Mutations at a nanobody interface with a type 11 methyltransferase

A glutamate on a β-strand lies in the middle of the site considered here on the target, a type 11 methyltransferase. Hydrophobic residues follow it along the strand, with a helix and polar loops nearby. All structures and binding outcomes described here are computed predictions, and none comes from an experiment.

Target sequence: MIFKTSSKYNLASNLYDFMERGIEAKLFSKLREKVIPLAAGTVLEIGVGTGKNLQYYNQSVKVSAIDFSKGMLEKADKKLKQLNRQNIELILMDAQNLKFENNQFDSITAAFVFCTVPDPVKGLKETYRVLKPGGKAFFIEHMLTDNYFINSILFMMNIFSKIFLGTSMIRKTENNIKAAGFKVTSSERYHYGIVRVIVAEKSIK

Starting nanobody (VHH) sequence: QVQLVESGGALVQPGGSLRLSCAASGFTLSNYEVRWYRQAPGKEREWVAGMNLALDNTSYEDSVKGRFTISRDDARNTVYLQMNSLKPEDTAVYYCNVLRGGDYWGQGTQVTVSS

Predicted structure:
């Protein structure tokens, strides 16, 4: 299961990077620059990918950045070395079975992860488990599917189709986040509805 | 229960060699990055070298490149720092560190390089 998911993720990562070239990559960079610095304290990044978020973390936070793909972590490591940061570690780990204690992290960031895992609720429950009460999780969701060709067709159709499909996918993601135990406190659209940032909290209770 | 224990520090003459050990208990090192830091008297703790065991790669601070080498023994759950061509400025307490969603340090081991 992990092996199949990792192989599919590696292939999709190459196609995803190809599709992100150009102006839309610049727009996502501005979003990362706005959102990632909101993470405070001890931070878990789920799905670090090629390390596009790494440069935006404050030097004062301590980041554990995980991915289940060794190939992705190797790319992230190259970027991390260029940044010369000691406050960030890269860890080979499955988000569905986090090797961390309960209530360990002050903040969590997750970008484009839970559309690619076999059981997104299981991974979200693990995310909830390791987040401290009162801690915040920042979910960055892309409206695009796994299929590069289908995404190109959706872009070519019209804005209303992309908005409708995006709303349906976001509503499903928000329900999964709530089912894991989180309280969703905001869900904002960016880049003409192509990207959504969901902020969720673990209740102090 | 998560614990890191350094050992192998000693007094050695300039040009000599030492091997430091960092043994972990309470967790398995193989998915994490182990880092070596050192702190000379009156100085702040500085990073020396690191090895990401999941990626099997290493990195070194410029002043130790070519003289220090990190290696691993997964069976003993231990990482080593081989220090060759030691200089008086290498004198410090050496610490190993793992973040592992926190900030775990060993107690340190003293390395003294003097004639």
């Amino acid at each position: 299961m992990i092996f199949k998911t990792s192989s599919k993720y590696n292939l999709a990562s190459n196609l995803y990077d190809f599709m992100e070239r150009g102006i839309e990559a610049k727009l996502f960079s501005k979003l990362r620059e706005k959102v990632i610095p909101l993470a405070a304290g001890t931070v878990l990044e789920i799905g670090v990918g090629t390390g596009k978020n790494l440069q935006y973390y404050n030097q004062s936070v301590k980041v554990s950045a995980i991915d289940f793909s060794k190939g992705m972590l190797e790319k992230a490591d190259k970027k991390l070395k260029q940044l010369n940061r000691q406050n960030i570690e890269l860890i080979l780990m499955d988000a569905q079975n986090l090797k961390f204690e309960n209530n360990q992290f002050d903040s969590i960031t997750a970008a484009f992860v839970f559309c690619t895992v076999p059981d997104p609720v299981k991974g979200l429950k693990e995310t909830y488990r390791v987040l401290k009460p009162g801690g915040k999780a920042f979910f960055i969701e892309h409206m695009l599917t796994d299929n590069y060709f289908i995404n190109s067709i959706l872009f070519m159709m019209n804005i209303f189709s992309k908005i409708f499909l995006g709303t349906s996918m976001i509503r499903k993601t928000e329900n999964n986040i709530k089912a894991a135990g989180f309280k969703v406190t905001s869900s904002e659209r960016y880049h003409y509805g192509i990207v959504r940032v969901i902020v969720a909290e673990k209740s102090i209770k | 229960q998560v614990q890191l224990v350094e050992s192998g520090g000693a007094l050695v003459q300039p040009g000599g060699s030492l091997r430091l050990s960092c043994a972990a208990s309470g967790f398995t090192l193989s998915n994490y990055e182990v880092r070596w830091y050192r702190q000379a008297p009156g100085k702040e703790r500085e990073w020396v070298a690191g090895m990401n065991l999941a990626l099997d790669n290493t990195s070194y601070e410029d002043s130790v490149k070519g003289r220090f080498t990190i290696s691993r023994d997964d069976a003993r759950n231990t990482v080593y720092l081989q220090m060759n061509s030691l200089k008086p400025e290498d004198t410090a307490v050496y610490y190993c560190n793992v973040l592992r969603g926190g900030d775990y340090w060993g107690q340190g081991t003293q390395v003294t390089v003097s004639s």

Residues are numbered sequentially along each chain, without an antibody scheme. The glutamate, target E89, meets L99 and the backbone of R100 in the binder's CDR3, while binder D103 forms a salt bridge with target K62. In CDR1, Y32 rests against target I91, and R35 hydrogen-bonds to the backbone of target Q86 and I88. In CDR2, N52 bonds to the backbone of target L90, and L55 and N57 meet the helix. Each mutant is compared with its parent, the best design so far.

The CDR3 mutation G101L is disfavored by the calculation. The glycine backbone hydrogen-bonds to target S64 and Q104, whereas leucine holds no lasting contact. A side chain here may hinder a loop conformation that glycine adopts easily.

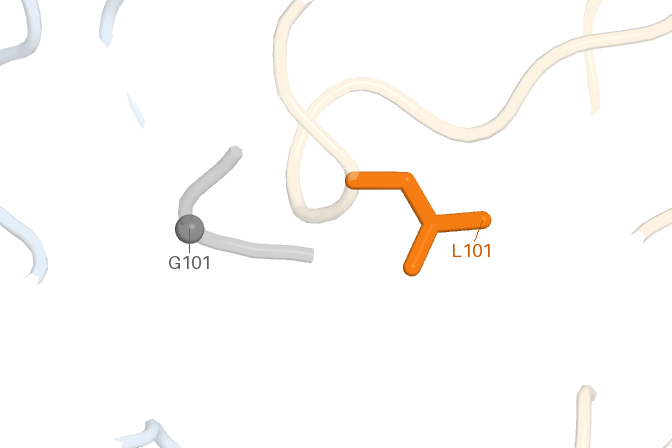
G101L, with the old binder laid onto the new pose, the old side chain gray and the new one orange; target residues, blue in close-ups, are too distant to appear. These views use one predicted model apiece and draw its polar contacts as dashes; the text counts only contacts that most of the models share.

With Y32M, R35Y and N52I, the nanobody is expected to be a much weaker binder. It cannot be placed reliably on the target. The mutations remove the ring against target I91 and the polar groups that bond to the backbone of Q86, I88 and L90, and their effects cannot be separated.

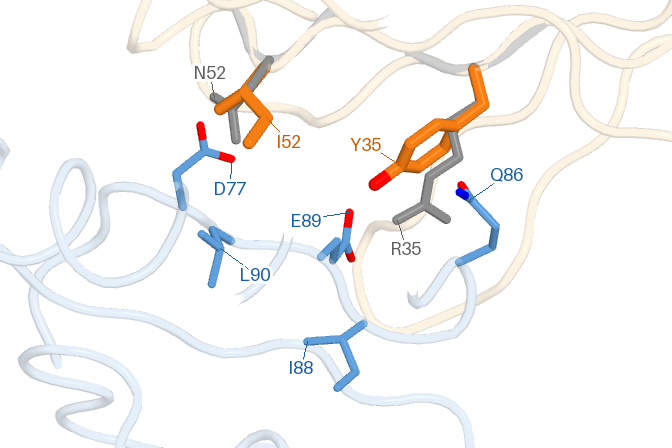
R35Y and N52I, laid onto the parent's pose, with target D77, Q86, I88, E89 and L90.

The combination of E33I, L99M and Y104F is strongly disfavored by the calculation. In the parent, binder L99 lies against target E89, while binder E33 and Y104 only graze E89 and Q104, respectively. No dependable complex emerges, and these modest contacts do not explain so large a loss.

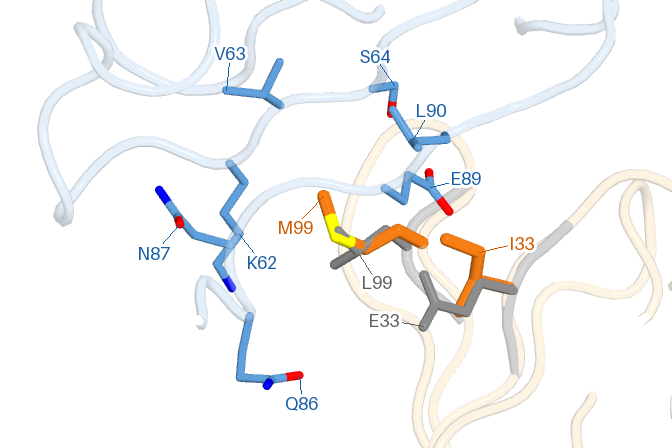
L99M and E33I, laid onto the parent's pose, near target K62, N87, E89 and L90.

R100L, in CDR3, is expected to give a stronger binder and is carried forward. Leucine keeps the backbone hydrogen bonds that arginine makes to target E89 and Q104, so the contacts leave the gain unexplained. A shorter, uncharged side chain may simply fit better near target K99 and F100.

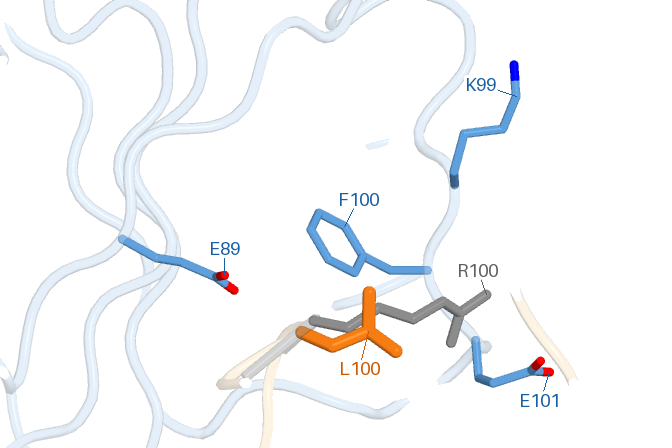
R100L beside target E89, K99, F100 and E101.

Against this new parent, the calculation strongly disfavors L99N. Leucine covers target N87, I88 and E89, whereas asparagine contacts only E89, to which it hydrogen-bonds. Binder N31 and Y32 gain contacts with target L92 and M93, but binder R35 and framework W47 lose their bonds around target Q86. The new polar contact appears to be a poor substitute for leucine's broader packing.

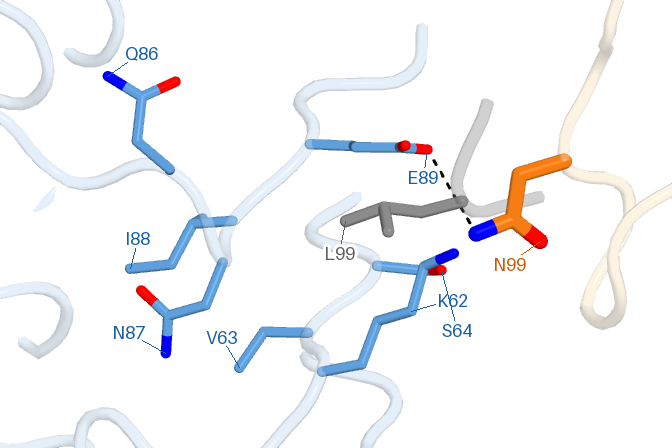
L99N among target K62, Q86, N87, I88 and E89.

A mutant carrying E33Y, L100R and G102R is expected to be a far weaker binder. Its placement is uncertain. L100R undoes the earlier gain, and the other mutations add bulk where binder E33 skims the target strand and G102 skims target T42, K62 and Q104. Crowding is plausible, although no single cause is isolated.

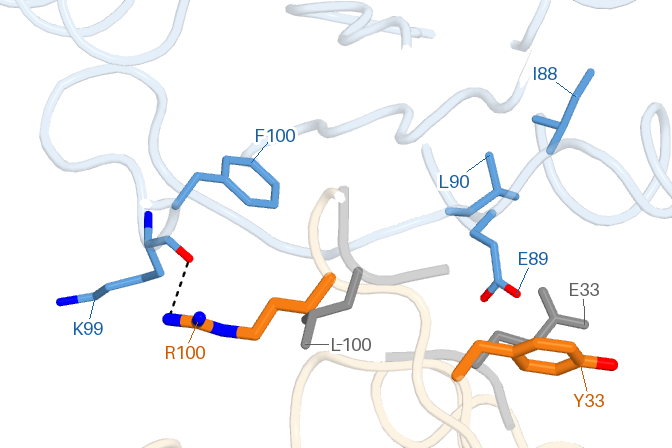
L100R and E33Y with target I88, E89, L90, K99 and F100.

On its own, G102W is disfavored by the calculation. Where glycine makes only glancing contact, the indole lies against target E101 and Q104. Binder N31 also gains contact with target L92, while binder W47 loses its hydrogen bond to target Q86. The added surface may not repay the loss of glycine's flexibility in CDR3.

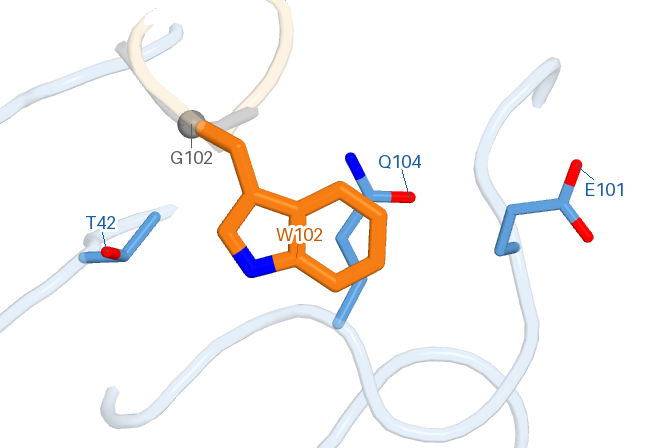
G102W beside target T42, E101 and Q104.

T58L, at the edge of CDR2, is expected to make a weaker binder. Threonine and leucine both merely brush target K81, so the contacts do not account for the difference.

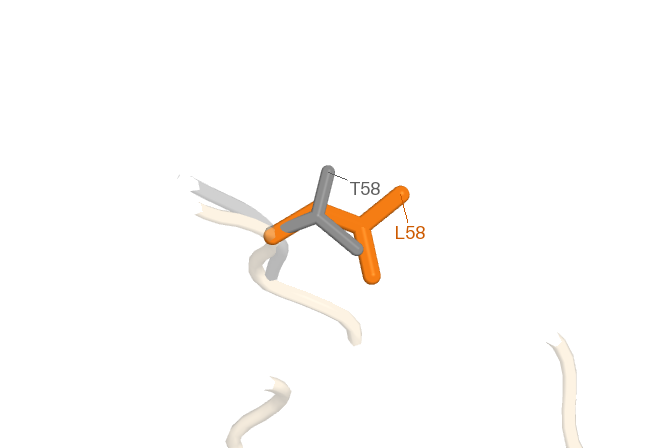
T58L, with no target residue near enough to be drawn.

The calculation heavily disfavors D103F. The CDR3 aspartate pairs with target K62, whereas phenylalanine finds no stable partner. Binder N31 and A54 gain contact with target L92, and binder W47 loses its bond to target Q86. Because the mutation both removes a charge and adds a large ring, the cost cannot be assigned to the salt bridge alone.

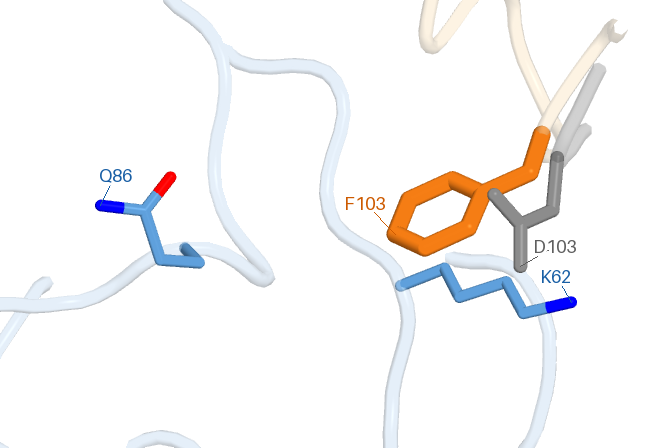
D103F with target K62 and Q86.

A much weaker binder is expected from L55R in CDR2. The parent's leucine nestles against K70, L73, E74 and D77 of the target helix, and with arginine no reliable arrangement is found. Although the acidic residues might seem to invite a positive charge, this patch probably acts as a nonpolar surface, formed by L73 and the carbon stems of its charged neighbors.

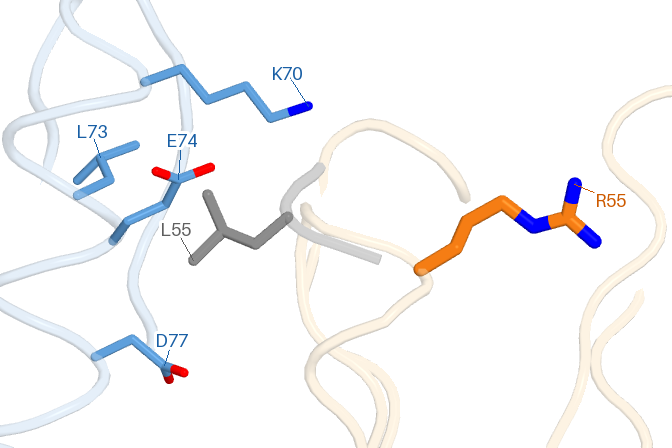
L55R, laid onto the parent's pose, against target K70, L73, E74 and D77.

Together, N52R, L99I and G102P are strongly disfavored by the calculation. The complex is left poorly defined. Arginine replaces the short amide bonded to target L90, isoleucine changes the branching against target N87 to E89, and proline stiffens CDR3. Any of these could disturb the fit.

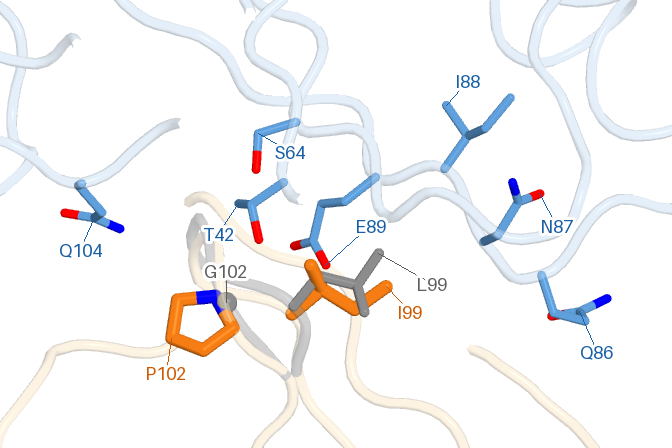
L99I and G102P near target T42, N87, I88, E89 and Q104.

The single mutant N52M is expected to be a weaker binder. Methionine exchanges the hydrogen bond to the backbone of target L90 for nonpolar contact with L73 and L90. Nearby, binder A54 reaches target L92, while binder L55 loses target D77. An exposed backbone group is probably better served by a polar partner than by hydrophobic cover.

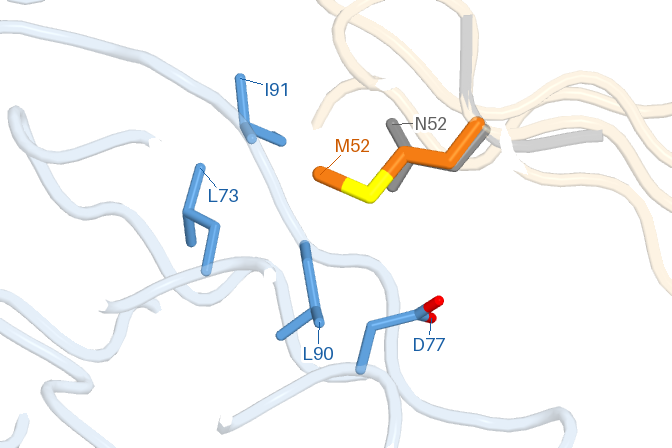
N52M with target L73, D77, L90 and I91.

Combining Y32Q, R35S and L99Y gives a mutant that the calculation disfavors by a wide margin. It has no trustworthy position on the target. Glutamine lacks the ring that meets target I91, serine is probably too short to reach the backbone of Q86 and I88, and tyrosine enlarges the side chain beside E89. Their shares of the loss are unknown.

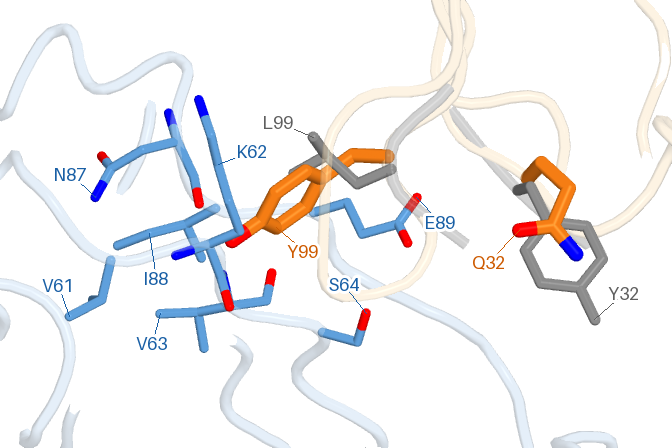
L99Y and Y32Q, laid onto the parent's pose, near target K62, N87, I88 and E89.

N31R, Y32K and L55G are expected to yield a far weaker binder. No convincing complex is obtained. Binder N31 makes only light contact with target L90 to L92, but Y32 and L55 supply packing against target I91 and the helix. Losing that nonpolar surface is a likely, though unisolated, cause.

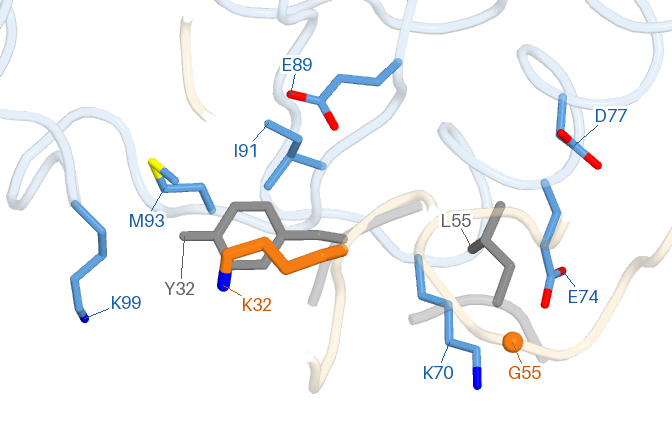
L55G and Y32K, laid onto the parent's pose, with target K70, E74, D77, I91 and M93.

The combination of N57T, T58A and D103A is favored by the calculation and becomes the parent. Binder T57 only skims target D77 and K81, giving up asparagine's hydrogen bond to D77. Neither alanine holds a steady contact, so the salt bridge to target K62 also disappears.

The nanobody shifts on the target. Its N31 now lies against target L92 and forms a backbone-to-backbone hydrogen bond with it, and its Y32 extends to target M93. Binder R35 leaves the backbone of Q86 and I88 for a salt bridge with target E89, while binder L99 moves from E89 to target F100. Smaller side chains may permit this reseating, but no mutation can be credited individually. The K62 salt bridge is dispensable in this setting, which suggests that bulk contributes to the cost of D103F.

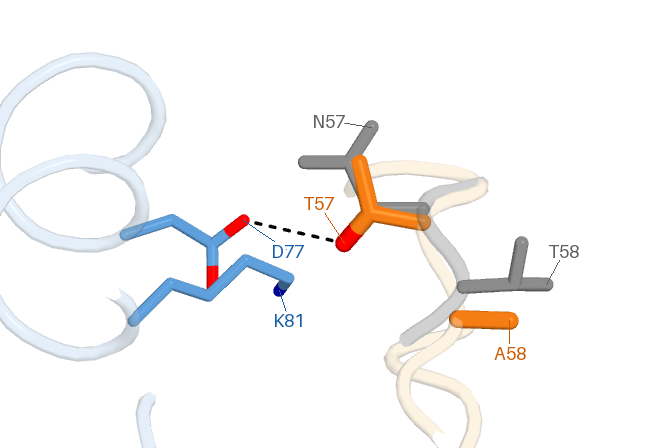
N57T and T58A beside target D77 and K81.

In this background, N52S, L55F and L100E are expected to produce a much weaker binder. Its orientation cannot be established. Serine may fall short of the target L90 backbone, and phenylalanine may crowd the helix. Glutamate brings a negative charge toward target E89, where binder L100 now lies along N87 to E89. These possibilities remain unseparated.

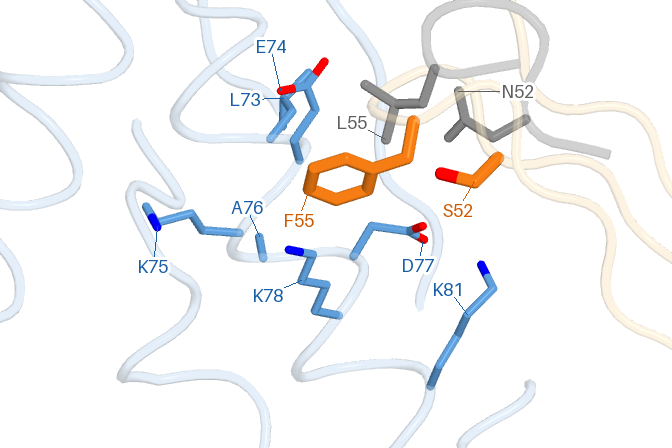
L55F and N52S, laid onto the parent's pose, near target L73, E74, D77 and K81.

The calculation strongly disfavors R35L with L99N and G101R. The mutant, which has no well-defined placement, lacks the arginine paired with target E89 and the leucine against target F100. It also carries a long side chain where glycine passes target T42 and K62. L99N is costly alone in an earlier parent, but all three may contribute here.

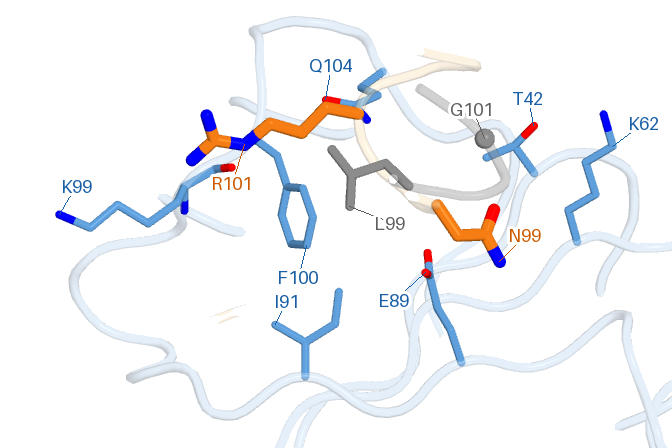
L99N and G101R, laid onto the parent's pose, with target T42, K62, E89 and F100.

With G101Q, the nanobody is expected to be a far weaker binder. Glycine lightly touches target T42 and K62, and glutamine only grazes K99, yet the whole binder moves. Its R35 returns to the backbone of target Q86 and I88, and its L99 backbone bonds to target E89. The salt bridge to E89 is lost, as is the packing against target M93 and F100. As with G101L, the effect probably arises from the shape of CDR3.

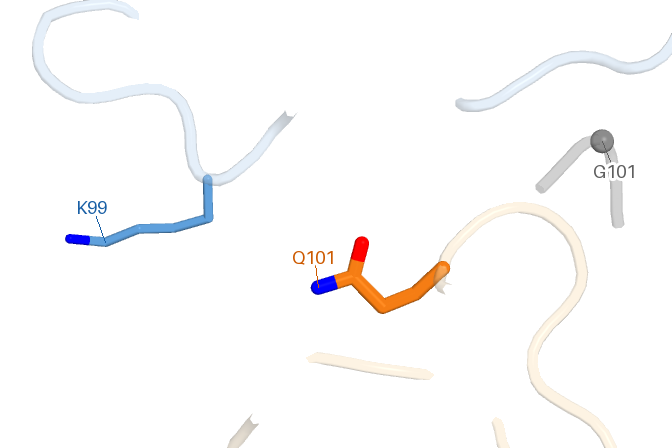
G101Q near target K99, with the old binder laid onto the new pose.

The best design overall therefore carries N57T, T58A, R100L and D103A. It is expected to be a much stronger binder than the starting nanobody, although its interface is predicted with only moderate confidence.

Final sequence: QVQLVESGGALVQPGGSLRLSCAASGFTLSNYEVRWYRQAPGKEREWVAGMNLALDTASYEDSVKGRFTISRDDARNTVYLQMNSLKPEDTAVYYCNVLLGGAYWGQGTQVTVSS

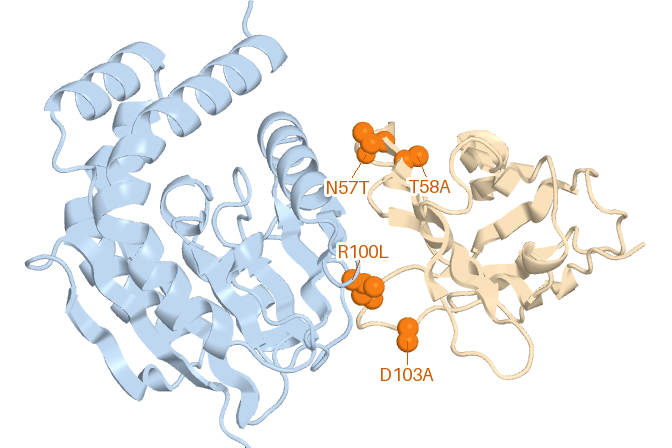
The final complex, with the target pale blue, the binder pale orange and side chains that differ from the start as orange spheres.

The predictions favor a binder that follows the target strand from I88 to L92, meeting its backbone with hydrogen bonds and its side chains with close packing. The bonds come from the backbones of binder N31 and L100 and from a short amide at position 52. An aromatic ring at binder position 32 covers target I91 and M93, and an arginine at 35 pairs with target E89, although neither is tested by a single mutation. Leucine is preferred at binder position 55 against the helix, at 99 against target F100, and at 100 along N87 to E89. Binder W47, A54 and Y104 complete the interface at target Q86, L92 and E101, respectively.

Around these contacts, the predictions favor small binder residues: glycine at 101 and 102 and, as a set, threonine at 57 with alanine at 58 and 103. They disfavor bulky side chains at 58 and 101 to 103, arginine in place of leucine at 55 or 100, asparagine at 99, and trading the hydrogen bond at 52 for hydrophobic contact.